A lysine sits just short of the end of the target chain, offering a long, greasy stem and a positively charged tip. It lies in a loop beside a patch of strands on our target, a lamin tail domain-containing protein from Paenibacillus. Everything here, structures and outcomes alike, is predicted by a model and has not been measured in the lab.

The target sequence: MGNIPIDSGDPTDAVEGALYIAGAIVKPGQEDRAAEESVTLLNASDRPIDLAGWSIANKAKRKFLLGQTILPGQYLTIPIAQGTAGAEFFRNKGDIITLLNADGLKVHGVSYTQRQVRSGWTIKF

The starting binder, a helical minibinder of 84 residues: SAANRRLYFRGADFEQLMELIVVLIRRLRRRGIPARPYLIEIRVADTAADYRAWIARMRGLLADDPDGQRTADEFERFVAEPEQ

Predicted starting complex, target first:
């Protein structure tokens, strides 16, 4: 029997269950707003969510710390900056993107395939 | 058609779409309408038909809201037939 954490995102959970990965740019383009890898989060709850200590993880389990507050019903696009060289956080061949709360628990997870990847375009989840 | 099975967005277009969604959701909340079911609905939407069904629902819920209707008009342009 699988105790899969995926269903822990049930809306009846704490307010954190209302935060979603709405989109991601996983391969940068030339346009200014698409020049970096990024994720876009949506707060579907009626309360602000402070992302201090939260993180975005990839399939390789590398983490990118978050820190901003998302107001109720607000989206937030967060650049995933990995230093000067623009090191890839998300793989072009496909990856898993996981939103972890401050306790390291999964709030939402999405995946994409190589066919979904376009330079400078957002994948919507 | 198969061409509309999943929509893709340039970064600026996606951000504009998200802003329109946030505006519509805020207007639902001002009317005391629980927003979460509609946020979930748009989250799982993949095709132009899904987006059009969602926006039709928003128009109904915001029937007395002219600014909400104008926001819905802008939203529909993102899912309209592409320019040549």
């Amino acid at each position: 029997m699988g105790n899969i954490p995926i269903d822990s995102g049930d809306p009846t959970d704490a307010v954190e269950g209302a935060l979603y990965i709405a989109g991601a740019i996983v391969k940068p383009g030339q346009e200014d707003r698409a020049a970096e890898e990024s994720v876009t989060l949506l707060n579907a709850s009626d309360r602000p969510i402070d992302l201090a200590g939260w993180s975005i993880a990839n399939k390789a389990k590398r983490k990118f710390l978050l820190g901003q507050t998302i107001l109720p019903g607000q989206y937030l696009t967060i650049p995933i900056a990995q230093g000067t060289a623009g090191a890839e956080f998300f793989r072009n061949k496909g990856d898993i993107i996981t939103l972890l709360n401050a306790d390291g628990l999964k709030v939402h997870g999405v995946s994409y395939t190589q066919r979904q990847v376009r330079s400078g375009w957002t994948i919507k989840f | 058609s198969a061409a509309n099975r999943r929509l893709y967005f340039r970064g600026a277009d996606f951000e504009q779409l998200m802003e329109l969604i946030v505006v519509l959701i805020r207007r639902l909340r001002r009317r005391g309408i629980p927003a979460r079911p509609y946020l979930i609905e748009i989250r799982v939407a993949d095709t132009a038909a899904d987006y059009r069904a969602w926006i039709a629902r928003m128009r109904g819920l915001l029937a007395d809201d002219p600014d909400g209707q104008r926001t819905a008009d802008e939203f529909e342009r993102f899912v309209a037939e592409p320019e040549q």

Every substitution is in the binder. Each variant is made from, and compared with, the best design so far, which at first is the starting design.

Does histidine in place of Arg6, with aspartate in place of Arg36, make the binder less effective?

Result: Yes, it is predicted to be less effective. From helix 2, Arg36 hydrogen-bonds to target Tyr20 and the backbone of Gly17, and rests against Ala18. The shorter, acidic aspartate keeps none of this, and binder Arg29 loses its salt bridge to target Asp46. Arg6, in a loop, only grazes the target, so position 36 is the likelier culprit, though the pair is not separated.

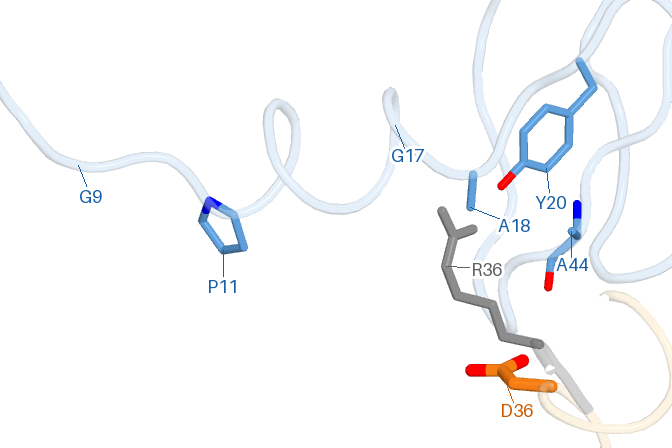
Aspartate in place of Arg36 near target Gly17, Ala18 and Tyr20, with the old side chain gray, the new one orange and the target's residues blue. In every panel, a dashed line is a polar contact in that particular model; the discussion ignores those that don't recur across predictions.

Should I worry that leucine in place of Phe14, with isoleucine in place of Arg36, might wreck binding?

Result: Yes, binding is predicted to worsen. Phe14, on helix 1, spreads its ring across target Ala22, Gly23, Thr40, Thr122 and Lys124, while leucine reaches only Thr122. Ile36 settles against target Ala44 and Ser45, but its side chain cannot make arginine's hydrogen bonds. Either loss could be responsible.

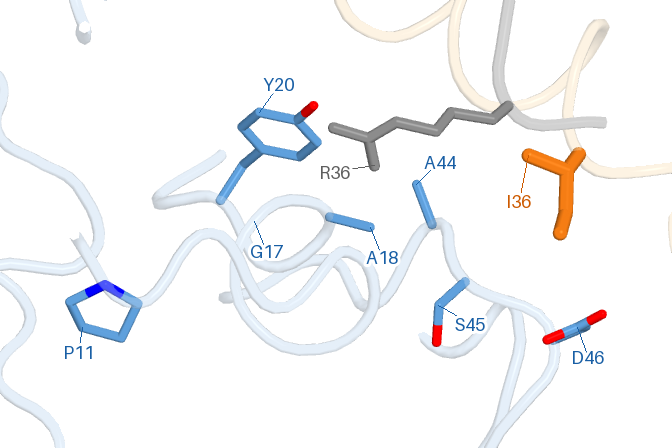
Isoleucine in place of Arg36, with target Tyr20, Ala44 and Ser45.

Is a variant with leucine in place of Phe14 and tyrosine in place of Arg36 worth synthesizing for tighter binding?

Result: No, it is expected to bind far worse. The model cannot place this binder on the target with any confidence, so there are no new contacts to read. Both the ring on helix 1 and the arginine on helix 2 are gone, and the blame cannot be divided.

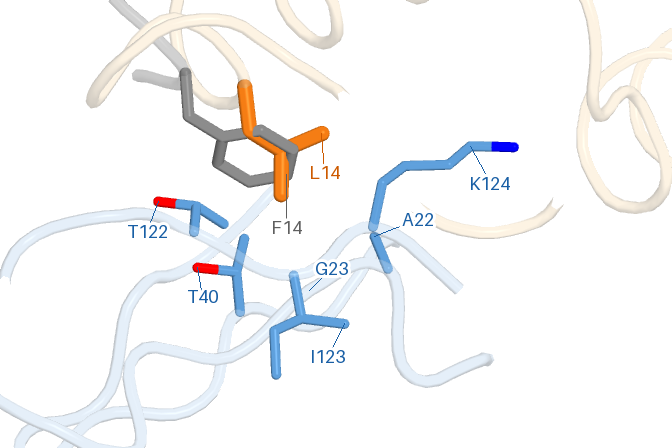
Leucine in place of Phe14, with target Ala22, Gly23, Thr122 and Lys124.

Does phenylalanine in place of Arg43, with arginine in place of Ala45, reduce binding?

Result: No, predicted binding holds, so the best design so far stays. Arg43, on helix 2, lies against target Tyr20 and His108 and hydrogen-bonds to His108 and Lys124. Phenylalanine trades these for nonpolar contact with target Ala22, Leu42 and Lys124, perhaps an even exchange. Loop position 45 bonds to target Lys124 through the backbone, which arginine does as readily as alanine.

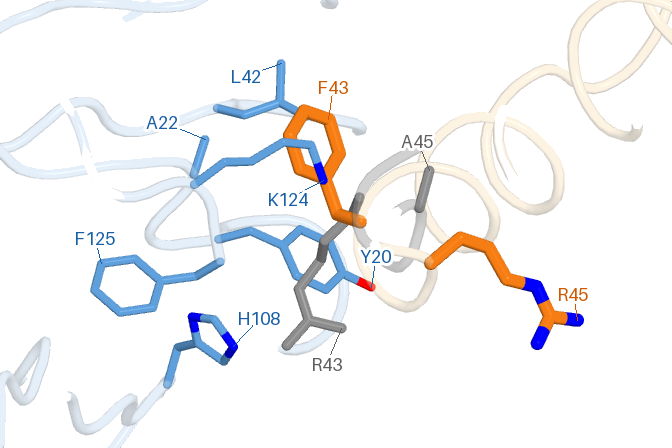
Phenylalanine in place of Arg43 and arginine in place of Ala45, with target Tyr20, Leu42, His108 and Lys124.

Is methionine in place of Phe14, with glutamate in place of Tyr51, an upgrade or a downgrade?

Result: A large predicted downgrade. Phe14 and Tyr51, the latter on helix 3, both lean on target Lys124. A flexible methionine and a potential salt bridge partner sound like fair replacements, yet no reliable bound arrangement emerges, leaving the cause open.

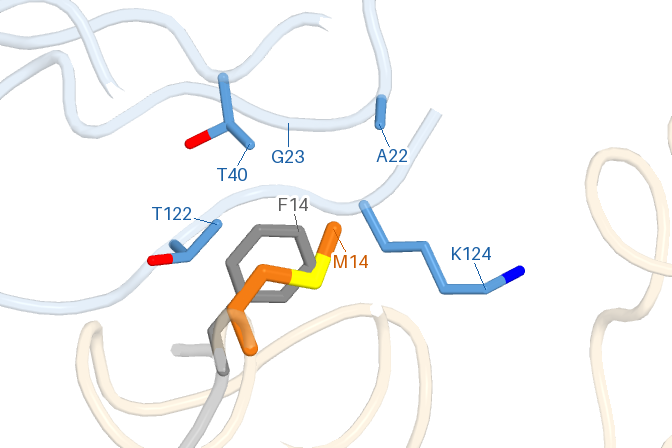
Methionine in place of Phe14, with target Ala22, Thr40 and Lys124.

Does glycine in place of Phe14 make the binder less effective?

Result: Yes, its computed binding is weaker. With no side chain, position 14 leaves the patch around target Ala22 and Gly23 uncovered, and binder Arg36 slips off target Ala18. This lone substitution shows that Phe14 matters, probably for the surface it buries, although glycine may also loosen the helix.

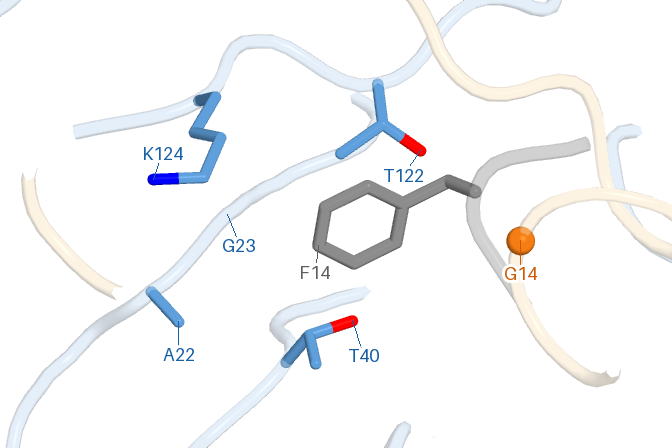
Glycine in place of Phe14, with target Ala22, Gly23 and Thr122.

Might threonine in place of Arg6, with phenylalanine in place of Met18, spoil binding?

Result: No, the prediction is about the same, and neither is kept. Met18, on helix 1, touches target Leu42 and Tyr75. Phenylalanine stays against Tyr75 and swaps Leu42 for Thr40, which binder Phe14 gives up. Thr6 makes no lasting contact, while binder Arg10 gains a salt bridge to target Glu31. Position 18 seems able to house either large hydrophobic residue.

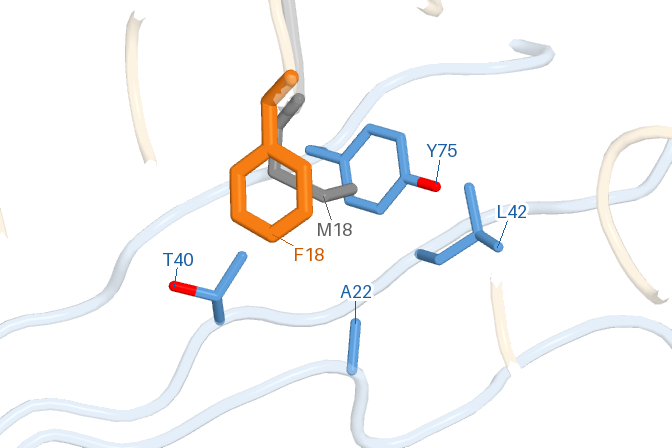
Phenylalanine in place of Met18, with target Thr40, Leu42 and Tyr75.

For tighter binding, is it worth making a variant with phenylalanine in place of Ile25 and asparagine in place of Arg43?

Result: Probably not; modelled binding looks unchanged. On helix 1, Ile25 just brushes target Gly73, whereas phenylalanine reaches Ala44. Asn43 keeps target Tyr20 but lets go of His108 and Lys124. Gains may be offsetting losses, but once again the hydrogen bond to His108 looks dispensable.

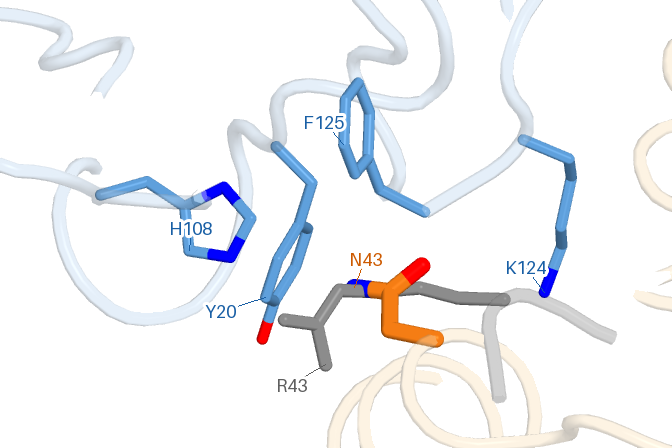
Asparagine in place of Arg43, with target Tyr20, His108 and Lys124.

Does threonine in place of Ile25, with leucine in place of Ala35, reduce binding?

Result: No, it greatly increases predicted binding, and both substitutions enter the best design so far. The direct contacts do little to explain this. Thr25 skims target Gly73 as isoleucine does, and Leu35, on helix 2, makes faint contact with target Ala44 and Gly73 where alanine has none.

Elsewhere, binder Leu17 meets target Lys124, and binder Arg29 moves onto target Pro72, dropping its salt bridge to Asp46. Binder Arg36 loses its bond to target Gly17. Perhaps the pair changes how the helices sit together, but neither substitution can claim the gain alone.

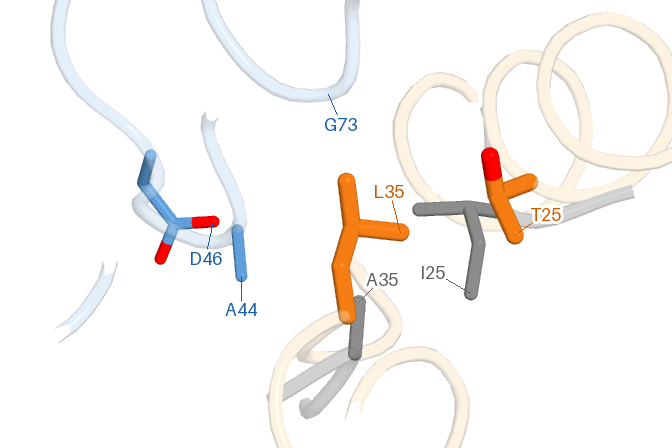
Leucine in place of Ala35 and threonine in place of Ile25, with target Ala44, Asp46 and Gly73.

Upgrade or downgrade: proline in place of Arg10, with arginine in place of the binder's Asp46?

Result: Neither; the model predicts a sideways move, and the pair is set aside. Proline rests on target Trp121 just as arginine does, so this loop contact seems not to need a charge. Position 46 goes from no contact to holding a positive charge near target Lys124, potentially a repulsion. Meanwhile, binder Leu7 gains a backbone bond to target Lys124, and binder Gly11 loses one to target Gly120.

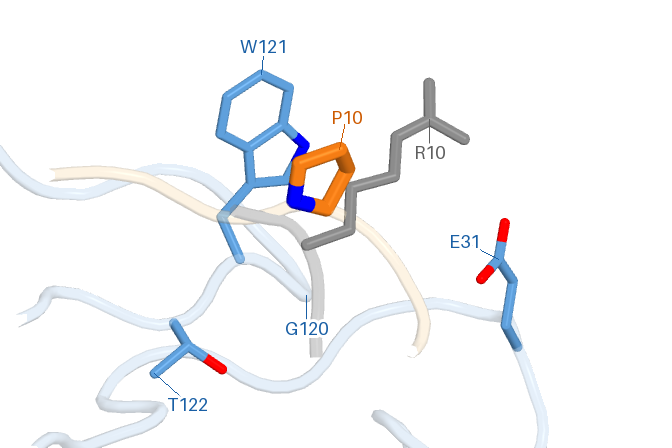
Proline in place of Arg10, with target Gly120, Trp121 and Thr122.

Does leucine in place of Phe14, by itself, make the binder less effective?

Result: Yes, far less effective in the prediction. Leucine again retains only target Thr122, and binder Met18 comes away from target Ala22 and Leu42. With no second substitution involved, we can infer that being hydrophobic is not enough here. A broad, flat ring seems to suit the shallow surface left by the target's small Ala22 and Gly23.

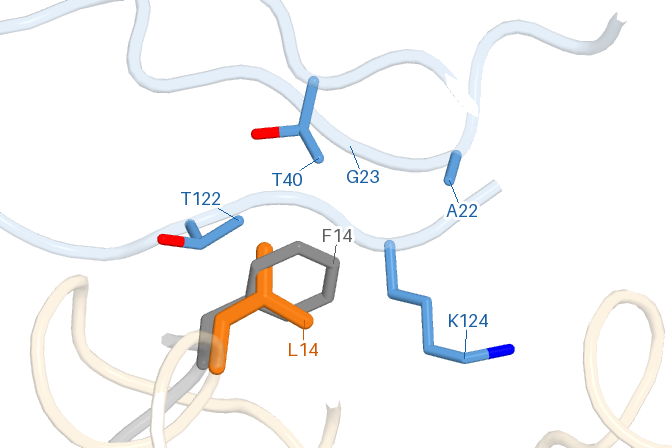
Leucine in place of Phe14, with target Ala22, Gly23, Thr40 and Thr122.

Should I be worried about glutamine in place of Thr25?

Result: Yes, predicted binding falls sharply. The direct loss is only a light touch on target Gly73, but further along helix 1, Phe14 and Met18 leave target Ala22, and Leu17 leaves target Lys124. Position 25 may influence how the whole helix is seated. Size alone is an unlikely explanation, since bulky phenylalanine is tolerated in an earlier pair; a long polar side chain may be the problem.

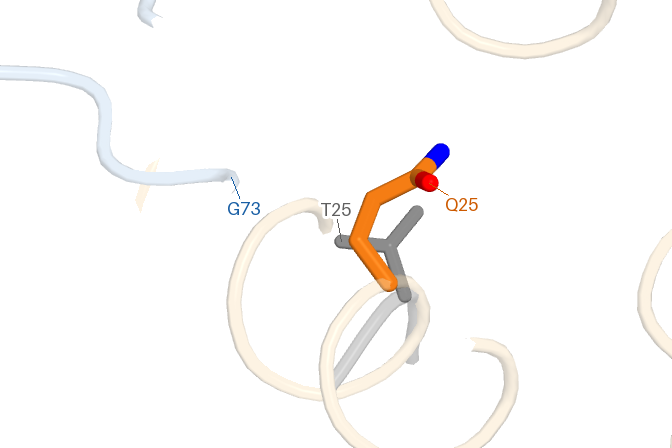
Glutamine in place of Thr25, beside target Gly73.

Is alanine in place of Ile42 worth synthesizing if I want tighter binding?

Result: Yes, it is predicted to bind better, and Ala42 joins Thr25 and Leu35 in the best design so far. Ile42, on helix 2, bonds to target Lys124 through its backbone, while alanine is only marginally in contact. The gains appear elsewhere: binder Arg29 hydrogen-bonds to the backbone of target Asp46, Arg36 meets target Ala44, and Ile40 meets target Tyr20. Binder Tyr51 leaves target Lys124. Removing bulk may let helix 2 settle more snugly.

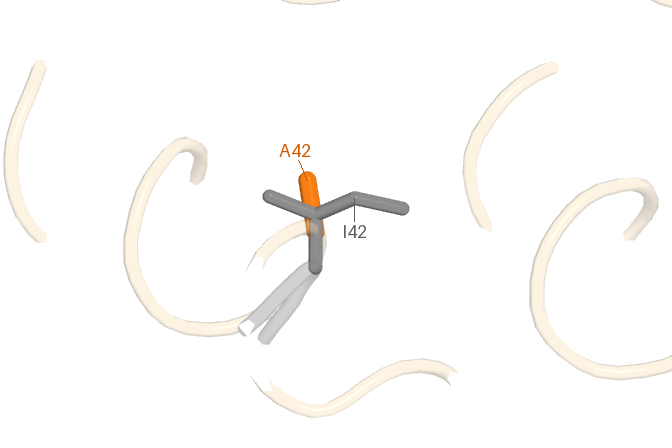
Alanine in place of Ile42, with no target residue close enough to be drawn.

Does tyrosine in place of Val44 reduce binding?

Result: No, computed binding is about level, and valine stays. Either residue at this helix 2 position only grazes target Lys124, and binder Ile40 loses its contact with target Tyr20. The added ring appears to find nothing useful to cover.

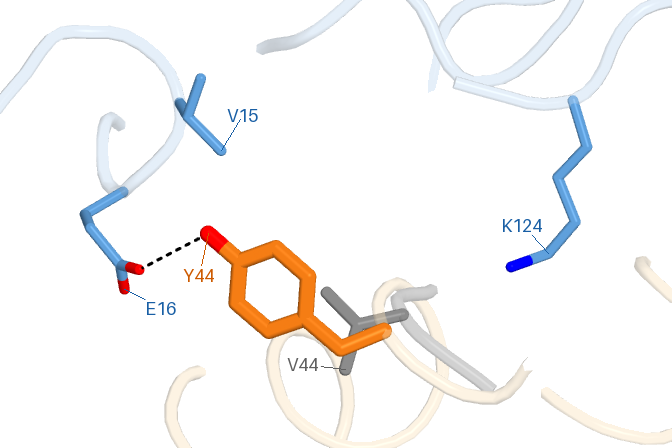
Tyrosine in place of Val44, with target Val15, Glu16 and Lys124.

Is glycine in place of Leu17 an upgrade or a downgrade?

Result: A predicted downgrade. Leu17, on helix 1, lies against target Lys124, whose hydrocarbon stem is a natural partner for leucine. Glycine loses that contact, and nearby Phe14 lifts off target Ala22 and Gly23. Leucine may brace the ring, or glycine may make the helix too flexible.

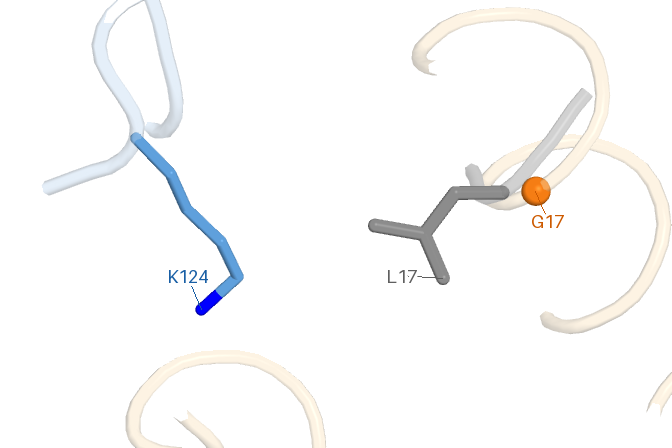
Glycine in place of Leu17, beside target Lys124.

Does tryptophan in place of Glu15, with phenylalanine in place of Arg26, leave the binder less effective?

Result: Yes, the model expects weaker binding. Both sit on helix 1. Glu15 hydrogen-bonds to target Tyr75 and Thr77; tryptophan keeps the bond to Thr77 and spreads over target Ile25 and Arg33, but loses Tyr75. Arg26 bonds to the backbone of target Pro72 and rests on Gly73, whereas phenylalanine scarcely reaches that loop. The added surface apparently fails to repay the lost polar contacts, though the two effects are not separated.

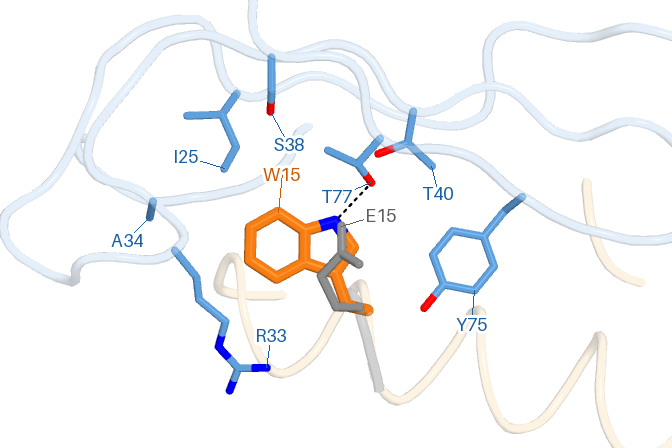
Tryptophan in place of Glu15, with target Ile25, Arg33, Tyr75 and Thr77.

Could leucine in place of Val22, with asparagine in place of Arg29, wreck binding?

Result: Yes, binding is predicted to be much worse. Val22, on helix 1, nestles against target Gly73, Gln74 and Tyr75, while the longer leucine manages only a glancing touch on Gly73. Further along, Arg29 touches target Pro72 and holds Asp46 by a salt bridge and a bond to its backbone. Short, neutral asparagine makes none of these contacts. A poor fit, the lost charge or both could explain the drop.

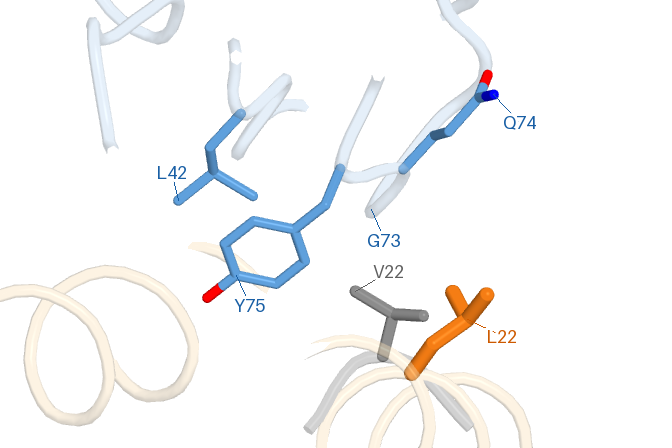
Leucine in place of Val22, with target Gly73, Gln74 and Tyr75.

Is a variant with leucine in place of Phe9 and serine in place of Ala45 worth making for tighter binding?

Result: No, it is expected to bind worse. Both loop positions keep their backbone hydrogen bonds, position 9 to target Thr122 and position 45 to target Lys124. Binder Asp46 even gains a salt bridge to that lysine. The contacts do not account for the decline.

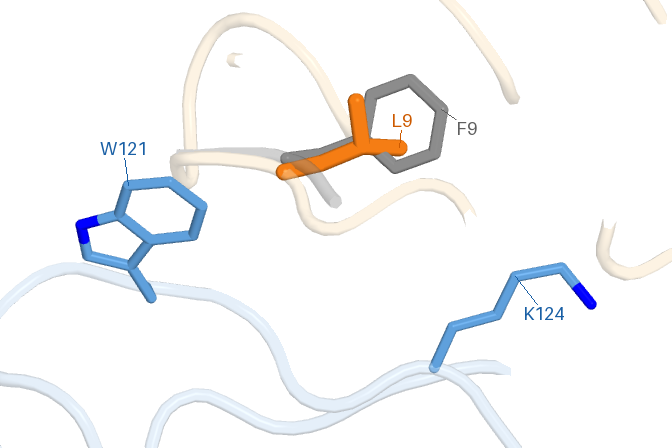
Leucine in place of Phe9, with target Trp121 and Lys124.

Does tyrosine in place of Phe14 reduce binding?

Result: No, predicted binding holds without improving, so phenylalanine stays. Tyrosine keeps the contacts with target Thr40, Thr122 and Lys124, and exchanges packing against Ala22 and Gly23 for a hydrogen bond to the Ala22 backbone. Binder Glu15 shifts from target Tyr75 and Thr77 to a salt bridge with Arg33. Of the replacements tried at position 14, only this aromatic one holds up, supporting the idea that the ring is what counts.

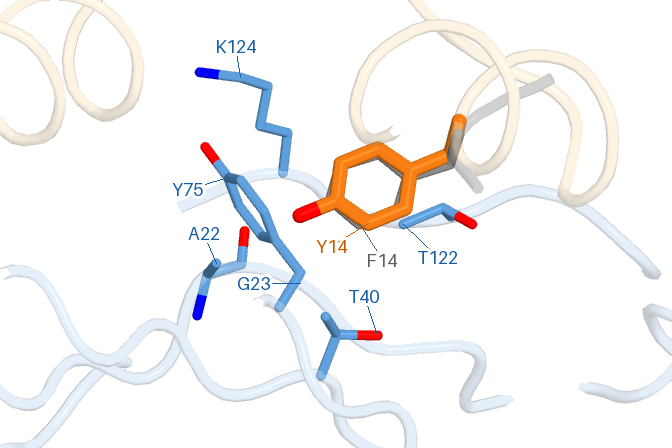
Tyrosine in place of Phe14, with target Ala22, Thr40, Thr122 and Lys124.

The best design overall carries threonine in place of Ile25, leucine in place of Ala35 and alanine in place of Ile42. It is predicted to bind far better than the starting design, with a confidently modelled interface.

Its sequence: SAANRRLYFRGADFEQLMELIVVLTRRLRRRGIPLRPYLIEARVADTAADYRAWIARMRGLLADDPDGQRTADEFERFVAEPEQ

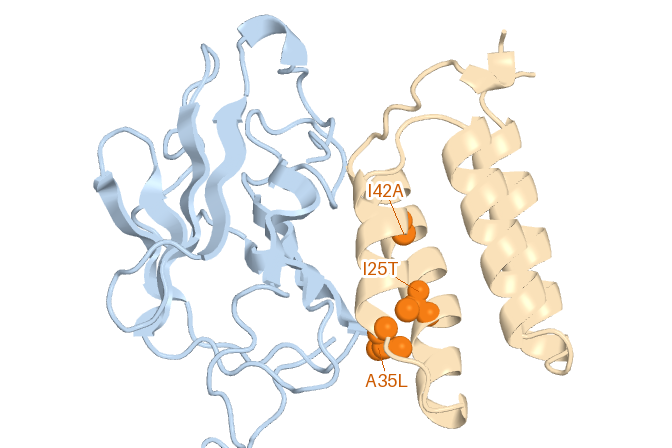
The whole final complex, with the target pale blue, the binder pale orange and the side chains that differ from the start as orange spheres.

So what does this target want? The predictions most clearly favor an aromatic ring at binder position 14, covering the patch from target Ala22 and Gly23 across to Lys124. Leucine at 17 and a large hydrophobic residue at 18 back it up. Further along helix 1, the favored design has a compact valine at 22 against target Gly73 to Tyr75, glutamate at 15 bonding to target Tyr75 and Thr77, and arginines at 26 and 29 reaching target Pro72 and Asp46. Arg36 on helix 2 also looks worth keeping. The evidence for positions 15, 18, 22, 26, 29 and 36 comes only from paired substitutions.

Backbone hydrogen bonds tie the binder to the target's Gly120 to Lys124 stretch, and binder positions 10, 43 and 44 tolerate the changes tried. The predicted gains come from the fringe of the interface: threonine at 25 together with leucine at 35, and a small alanine at 42. The predictions argue against leucine or glycine at 14, glycine at 17 and glutamine at 25, and give no support to adding aromatic bulk merely to touch more of the target.